Biochemist: A tryptophan sits on a helix at this site on our target, a DsrE family protein from an unclassified Caproicibacterium. The binder is an antibody Fv.

The target sequence: MHLQVVFHVDEPEKWGLLLRNLQNLLRSSDAAAAAIEVVANGPAVSFYKVGRTDAAEHLQSLSKAGVRFCACENALRGMKISPTELLPFVQTVPSGVLELIWCQNHGFAYLKP

The starting design: VH: EVQLVESGGGLIQPGGSLRLSCAASGLSISRYHMHWVRQAPGKGLEWVSVLWYDGDTDYADSVKGRFTISRNNSKNTLYLQMNSLRAEDTAIYYCARQMNGALDSWGQGTLVTVSS VL: DIQMTQSPSSVSASVGDRVTITCRASQGIFRNLAWYQQKPGKAPQLLIYAAHYLQSGVPPRFSGSGSGTDFTLTITSLQPEDFASYYCQQDKGNQPATFGGGTKVEIK

Predicted structure:
Amino acid sequence: MHLQVVFHVDEPEKWGLLLRNLQNLLRSSDAAAAAIEVVANGPAVSFYKVGRTDAAEHLQSLSKAGVRFCACENALRGMKISPTELLPFVQTVPSGVLELIWCQNHGFAYLKP
Amino acid sequence: EVQLVESGGGLIQPGGSLRLSCAASGLSISRYHMHWVRQAPGKGLEWVSVLWYDGDTDYADSVKGRFTISRNNSKNTLYLQMNSLRAEDTAIYYCARQMNGALDSWGQGTLVTVSS
Amino acid sequence: DIQMTQSPSSVSASVGDRVTITCRASQGIFRNLAWYQQKPGKAPQLLIYAAHYLQSGVPPRFSGSGSGTDFTLTITSLQPEDFASYYCQQDKGNQPATFGGGTKVEIK
């Protein structure tokens, strides 16, 4: 069994629920080989800024556990956030929508808290 | 422009110690995961160690317990302390910055030769 | 540790040829894979991150594909400056990063 899941967040206030769901998934014995990605677009990308969130250590721990944290470049430009302002483990993608489409076309379950 | 410049390589006998430095400019090393990667003569790339931006470290099994990665943020310099050196540690040692999950900036490397 | 098996170990090719290099992970790494180019006497340079995104400044004749365990780097029209060694690397977080054994692309 190979879990593939992409979490989508576009509202800053939903990060707390997303992180709880992600933590619960990682406790599952099925998560050992899971492919897990988080795509933020819209205002939710601001959560990734250095100094913006008190969850940075938690995000780092999840990244070390294999979770891919992605920020939409279109959203970053809209929020006037430079990629160099982001936590160092955050990856940028050209379009959050296209990344979500790519994931779903490749068998990822889509979860939006 | 990001630049990484390694130094401190040289000839050393087995069992000896050596400290490598990687001086950075155009980036603050405290904000990024920083790596050491080595390449033995005529061989491929071998990951050695990472210093995560939050201060955590990880090492390849082949160097664990013998090598220590560290940094001095005020000097913007990454270090690799290498103890109990063995012939198989002979390589060019590169420092590199991680961005987008990959090593996007590399130094030119410094040669370490471990030979009696 | 995740083992990365890269093939072929070498290939002889002419300018204009299409070259394909493959990389296989011993366990699933999703898209946590990068490709590097290394010219003789030089440090490696990043070509592709996250399996298929081109690094800034990399010519579009390079492309990457794959996810999970099987990955491919393709050069669609080989140029003189592309004769080099190529390495894949997995970067799946809490695992020791590991490289493939390399592929030397030589002029023929």

Structural biologist: All structures and outcomes here are computed predictions, with no binding measurements behind them. Numbering is sequential along each chain. Antibody residues are marked heavy or light, and the rest are the target's. Each trial modifies the best design so far, the reference.

Biochemist: What does heavy R31K do?

Structural biologist: Heavy Arg31, in CDR-H1, grazes Val50, Thr84 and Pro88. Lysine is predicted to impair binding. No reliable pose emerges, and since the charge is preserved, arginine's shape may matter.

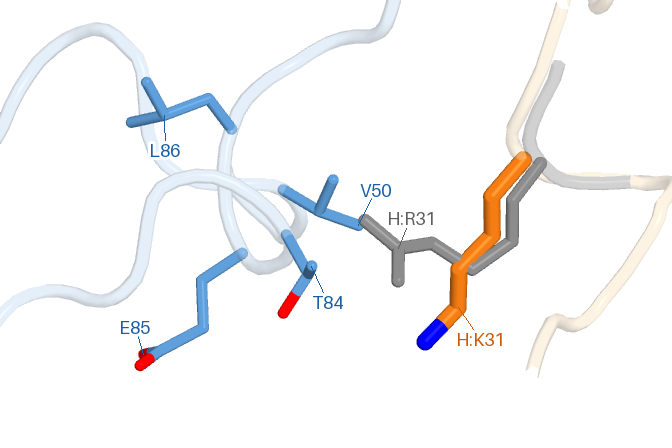
Heavy R31K near Val50 and Thr84, with the old side chain gray, the new one orange and target residues blue. Dashes in these pictures mark polar contacts in a single prediction; a bond that most other predictions lack is treated as absent in the text.

Biochemist: And light G93A?

Structural biologist: Light Gly93, in CDR-L3, brushes Ser63 and Lys64. The variant is predicted to bind better and becomes the reference. Alanine only skims Lys64, so contacts don't explain the gain; perhaps it stiffens the loop.

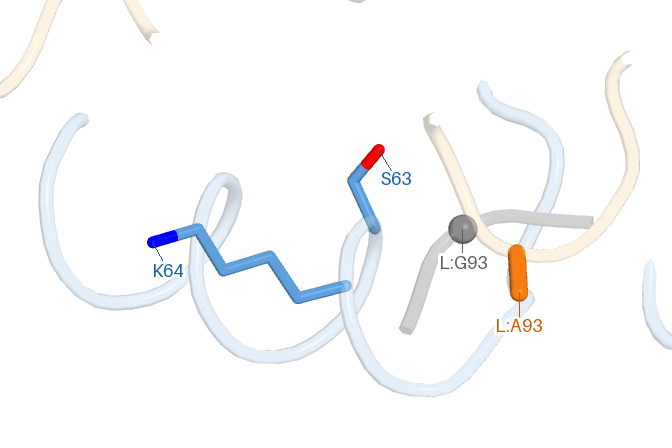
Light G93A beside Ser63 and Lys64.

Biochemist: What about light N32L/Y53F?

Structural biologist: Light Asn32, in CDR-L1, grazes Arg68. Light Tyr53, in CDR-L2, rests against Val93 and Pro94 and hydrogen-bonds to Glu99. The pair is predicted to impair binding severely, leaving no dependable pose. Losing the hydroxyl that reaches Glu99 could contribute, but so could the leucine.

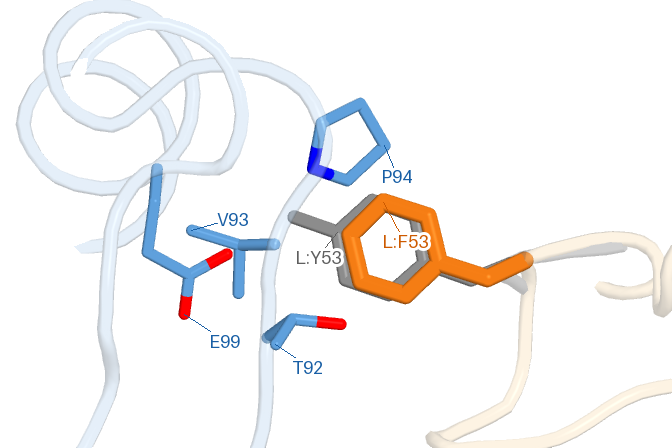
Light Y53F, overlaid on the reference pose, near Val93, Pro94 and Glu99.

Biochemist: How does light R31F/Y49W fare?

Structural biologist: Light Arg31, in CDR-L1, forms salt bridges with Glu37 and Glu99 and leans on Trp102, close to the like-charged Arg68. Light Tyr49, in the framework, skims Glu73 and Thr92. This design is predicted to bind far worse. Its placement is uncertain; lost salt bridges or crowding by the new rings might be responsible.

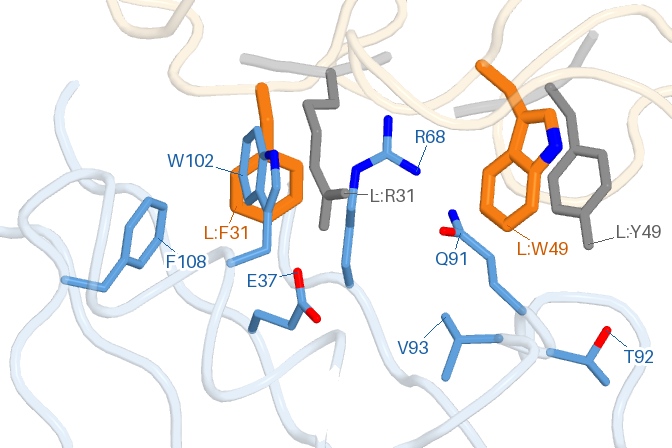
Light R31F/Y49W with Glu37, Arg68, Thr92 and Trp102.

Biochemist: And heavy D54N/light F30W?

Structural biologist: Heavy Asp54, in CDR-H2, pairs with the charge of Lys64, while light Phe30, in CDR-L1, lies against Arg68, Trp102 and Phe108. Together the mutations are predicted to improve binding, and both are kept.

The asparagine gives up the salt bridge and just reaches Gln60. The tryptophan spreads across Ala35, Trp102, Cys103, His106 and Phe108 and hydrogen-bonds to Glu37. Heavy Asn100 also gains contact with Gln91. A larger ring with an NH donor plausibly suits this aromatic patch beside an acid, though neither mutation is tested alone.

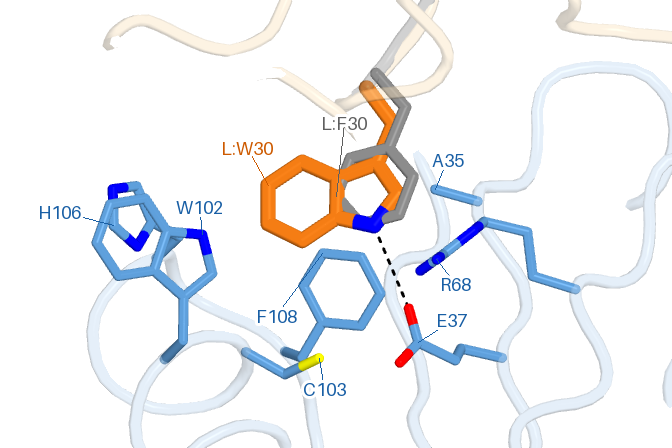
Light F30W among Glu37, Trp102, His106 and Phe108.

Biochemist: What happens with heavy Y53R/light Y53N?

Structural biologist: Heavy Tyr53, in CDR-H2, covers Gln60, Pro88 and Phe89, and light Tyr53 still meets Val93, Pro94 and Glu99. Replacing both is predicted to impair binding greatly. No trustworthy pose remains, possibly because these proline-containing surfaces suit flat rings better than polar replacements.

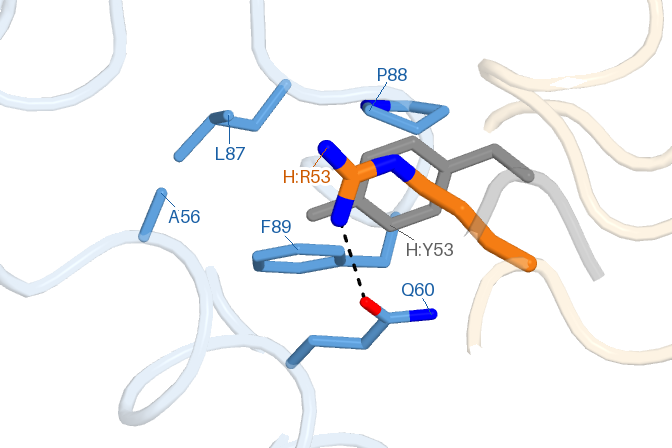
Heavy Y53R near Gln60, Pro88 and Phe89.

Biochemist: And heavy N100T/light R31F?

Structural biologist: Heavy Asn100, in CDR-H3, contacts Gln91 and hydrogen-bonds to the backbone of Thr92, on a strand. Light Arg31 holds Glu37, Glu99 and Trp102. The variant is predicted to bind much worse and cannot be placed reliably. Branched threonine may miss the backbone bond, but this phenylalanine also features in another large loss, so the cause is unresolved.

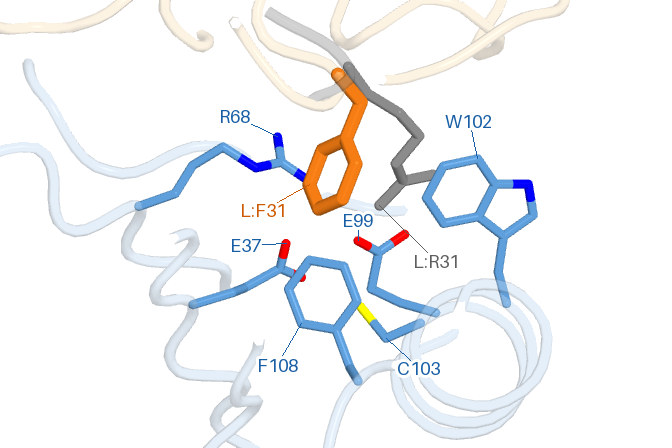
Light R31F with Glu37, Arg68, Glu99 and Trp102.

Biochemist: What comes of heavy Y32W/H33F?

Structural biologist: Both CDR-H1 residues make glancing contacts, heavy Tyr32 with Thr84 and Pro88, and heavy His33 with Gln60, Pro88 and Phe89. The pair is predicted to improve binding and joins the reference.

Tryptophan now settles against Thr84 and Pro88, and phenylalanine against Pro88 and Phe89. Heavy Tyr53 gains a hydrogen bond to Gln60, while heavy Asn100 loses its packing with Gln91. The larger, more hydrophobic rings probably cover this loop better, though their shares can't be separated.

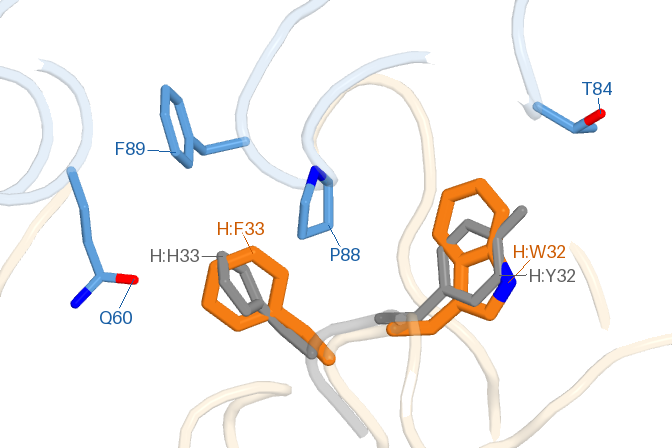
Heavy Y32W/H33F beside Thr84, Pro88 and Phe89.

Biochemist: How about heavy N54S/light W30L?

Structural biologist: In this reference, heavy Asn54 hydrogen-bonds to Gln60, and light Trp30 rests only on Ala35. Predicted binding is about the same, so the reference stays. Leucine keeps Ala35, and serine merely brushes Gln60. New hydrogen bonds may compensate, from heavy Arg31 to the Leu86 backbone and from light Tyr49 to the Thr92 backbone.

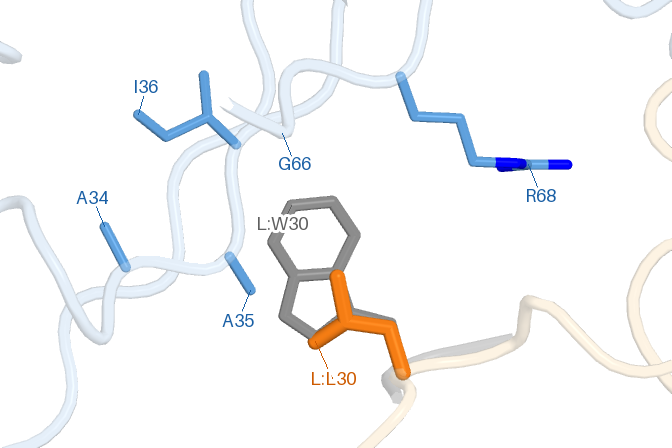
Light W30L near Ala35 and Arg68.

Biochemist: And light W30F/Y53R?

Structural biologist: Light Trp30 touches Ala35, and light Tyr53 has Val93, Pro94 and Glu99. This combination is predicted to bind worse. Phenylalanine reaches Ala35, Glu37, Arg68, Trp102 and Phe108, while arginine keeps Pro94 and forms a salt bridge with Glu99 but loses Val93. Elsewhere, hydrogen bonds disappear from heavy Asn100 to Thr92 and from light Asn94 to the Lys64 backbone. Those losses may outweigh the gains.

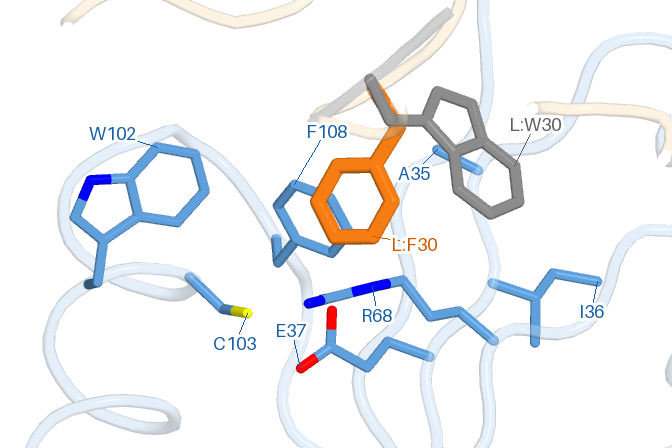
Light W30F among Ala35, Arg68, Trp102 and Phe108.

Biochemist: What does heavy I29V do?

Structural biologist: Heavy Ile29, in CDR-H1, has no lasting contact with the target. The mutation is predicted to leave binding essentially unchanged and isn't kept. Valine doesn't engage the target either, which is probably why.

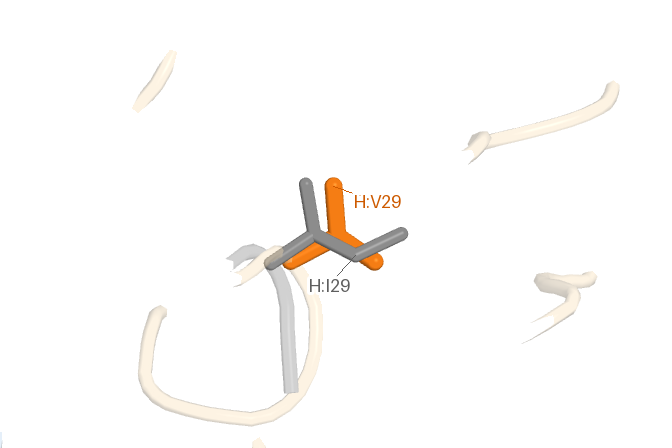
Heavy I29V, with no target residue close enough to draw.

Biochemist: And heavy Y53H/light Y53V?

Structural biologist: Heavy Tyr53 bonds to Gln60 and covers Pro88 and Phe89; light Tyr53 bonds to Glu99 and covers Val93 and Pro94. The replacements are predicted to impair binding. Histidine still touches Gln60 and Pro88, and valine Pro94, but both hydrogen bonds go, along with the Phe89 and Val93 contacts. The smaller side chains seem to lack the reach.

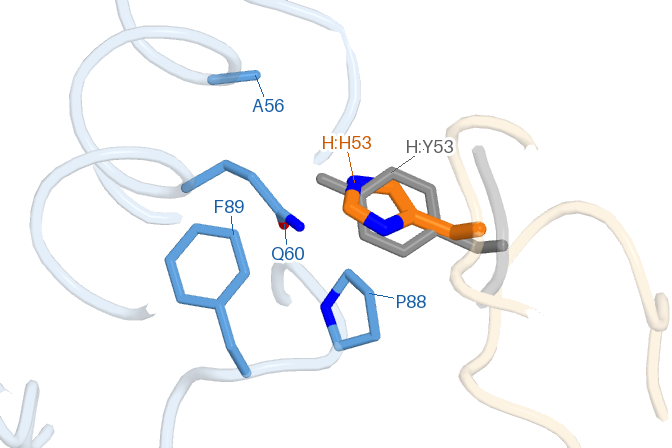
Heavy Y53H beside Gln60, Pro88 and Phe89.

Biochemist: What about light R31V?

Structural biologist: Light Arg31 now pairs with Glu99 and leans on Trp102, still near Arg68. With valine, the design is predicted to bind better and becomes the reference. Valine nestles against Arg68 and Trp102. Relief of charge repulsion may outweigh the lost salt bridge. Phenylalanine also removes the charge but might be too bulky, although it never appears alone.

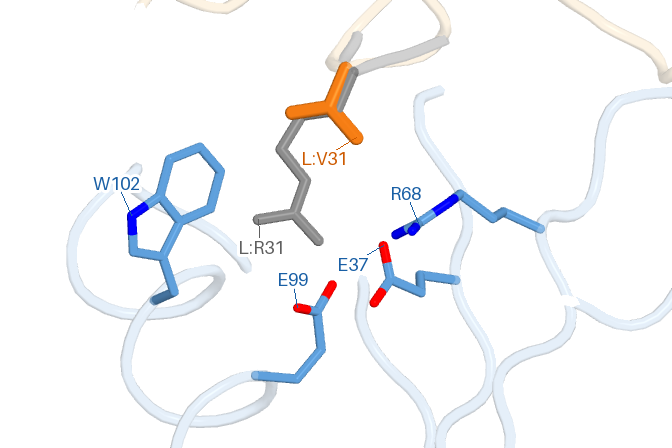
Light R31V with Arg68, Glu99 and Trp102.

Biochemist: How does light A50E/Q95F fare?

Structural biologist: Light Ala50, in CDR-L2, skims Arg68 and Gln91, and light Gln95, in CDR-L3, grazes Lys64. The pair is predicted to impair binding. Glutamate meets Gln91 and forms a salt bridge with Arg68, light Ala93 settles against Lys64, and phenylalanine finds no stable partner. These contacts don't explain the loss; burying glutamate may be costly.

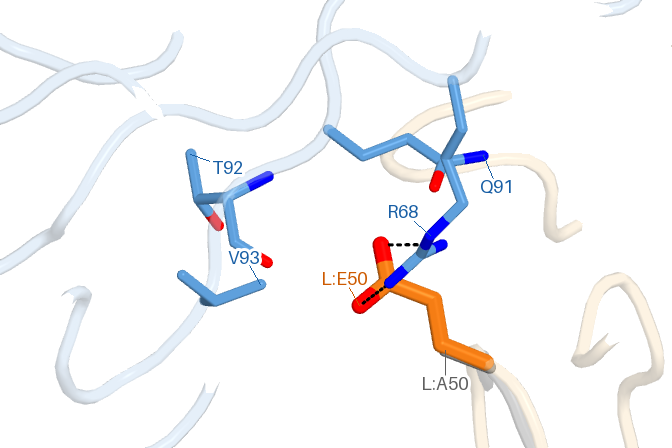
Light A50E near Arg68 and Gln91.

Biochemist: And heavy I29V/L103F?

Structural biologist: Neither heavy Ile29 nor heavy Leu103, in CDR-H3, consistently touches the target. Predicted binding hardly changes, so the reference stands. The replacements also stay off the interface, which likely explains it.

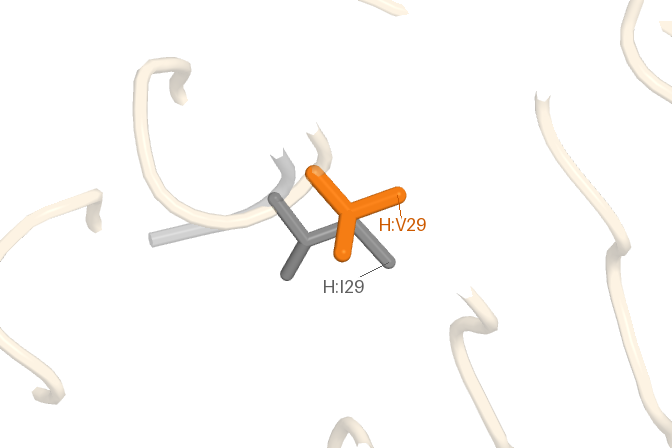
Heavy I29V, with no target residue within drawing range.

Biochemist: Which design is best overall?

Structural biologist: The one carrying heavy Y32W/H33F/D54N and light F30W/R31V/G93A. It is predicted to bind far better than the start, with a confidently modelled interface.

Its sequence: VH: EVQLVESGGGLIQPGGSLRLSCAASGLSISRWFMHWVRQAPGKGLEWVSVLWYNGDTDYADSVKGRFTISRNNSKNTLYLQMNSLRAEDTAIYYCARQMNGALDSWGQGTLVTVSS VL: DIQMTQSPSSVSASVGDRVTITCRASQGIWVNLAWYQQKPGKAPQLLIYAAHYLQSGVPPRFSGSGSGTDFTLTITSLQPEDFASYYCQQDKANQPATFGGGTKVEIK

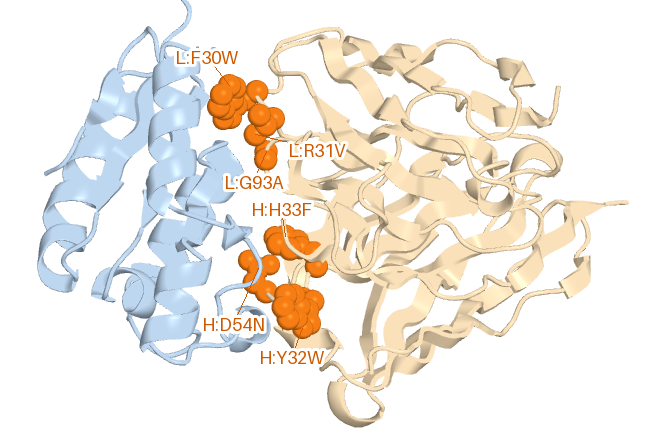
The final complex, with the target pale blue, the binder pale orange and side chains that differ from the start as orange spheres.

Biochemist: So what does this target want from a binder?

Structural biologist: The predictions favor aromatic rings at heavy 32, 33 and 53 around Pro88 and Phe89. Near Trp102, they favor compact, uncharged valine at light 31 and a hydrophobic residue at light 30, where the best design has tryptophan but a leucine variant fares similarly. Alanine is preferred to glycine at light 93.

They also favor keeping the hydrogen bonds from heavy Tyr53 to Gln60, light Tyr53 to Glu99 and heavy Asn100 to Thr92, though that evidence comes from paired mutations. With the same caveat, they argue against phenylalanine at light 31 and against adding a charge just to make a salt bridge. Lysine at heavy 31 is disfavored even on its own.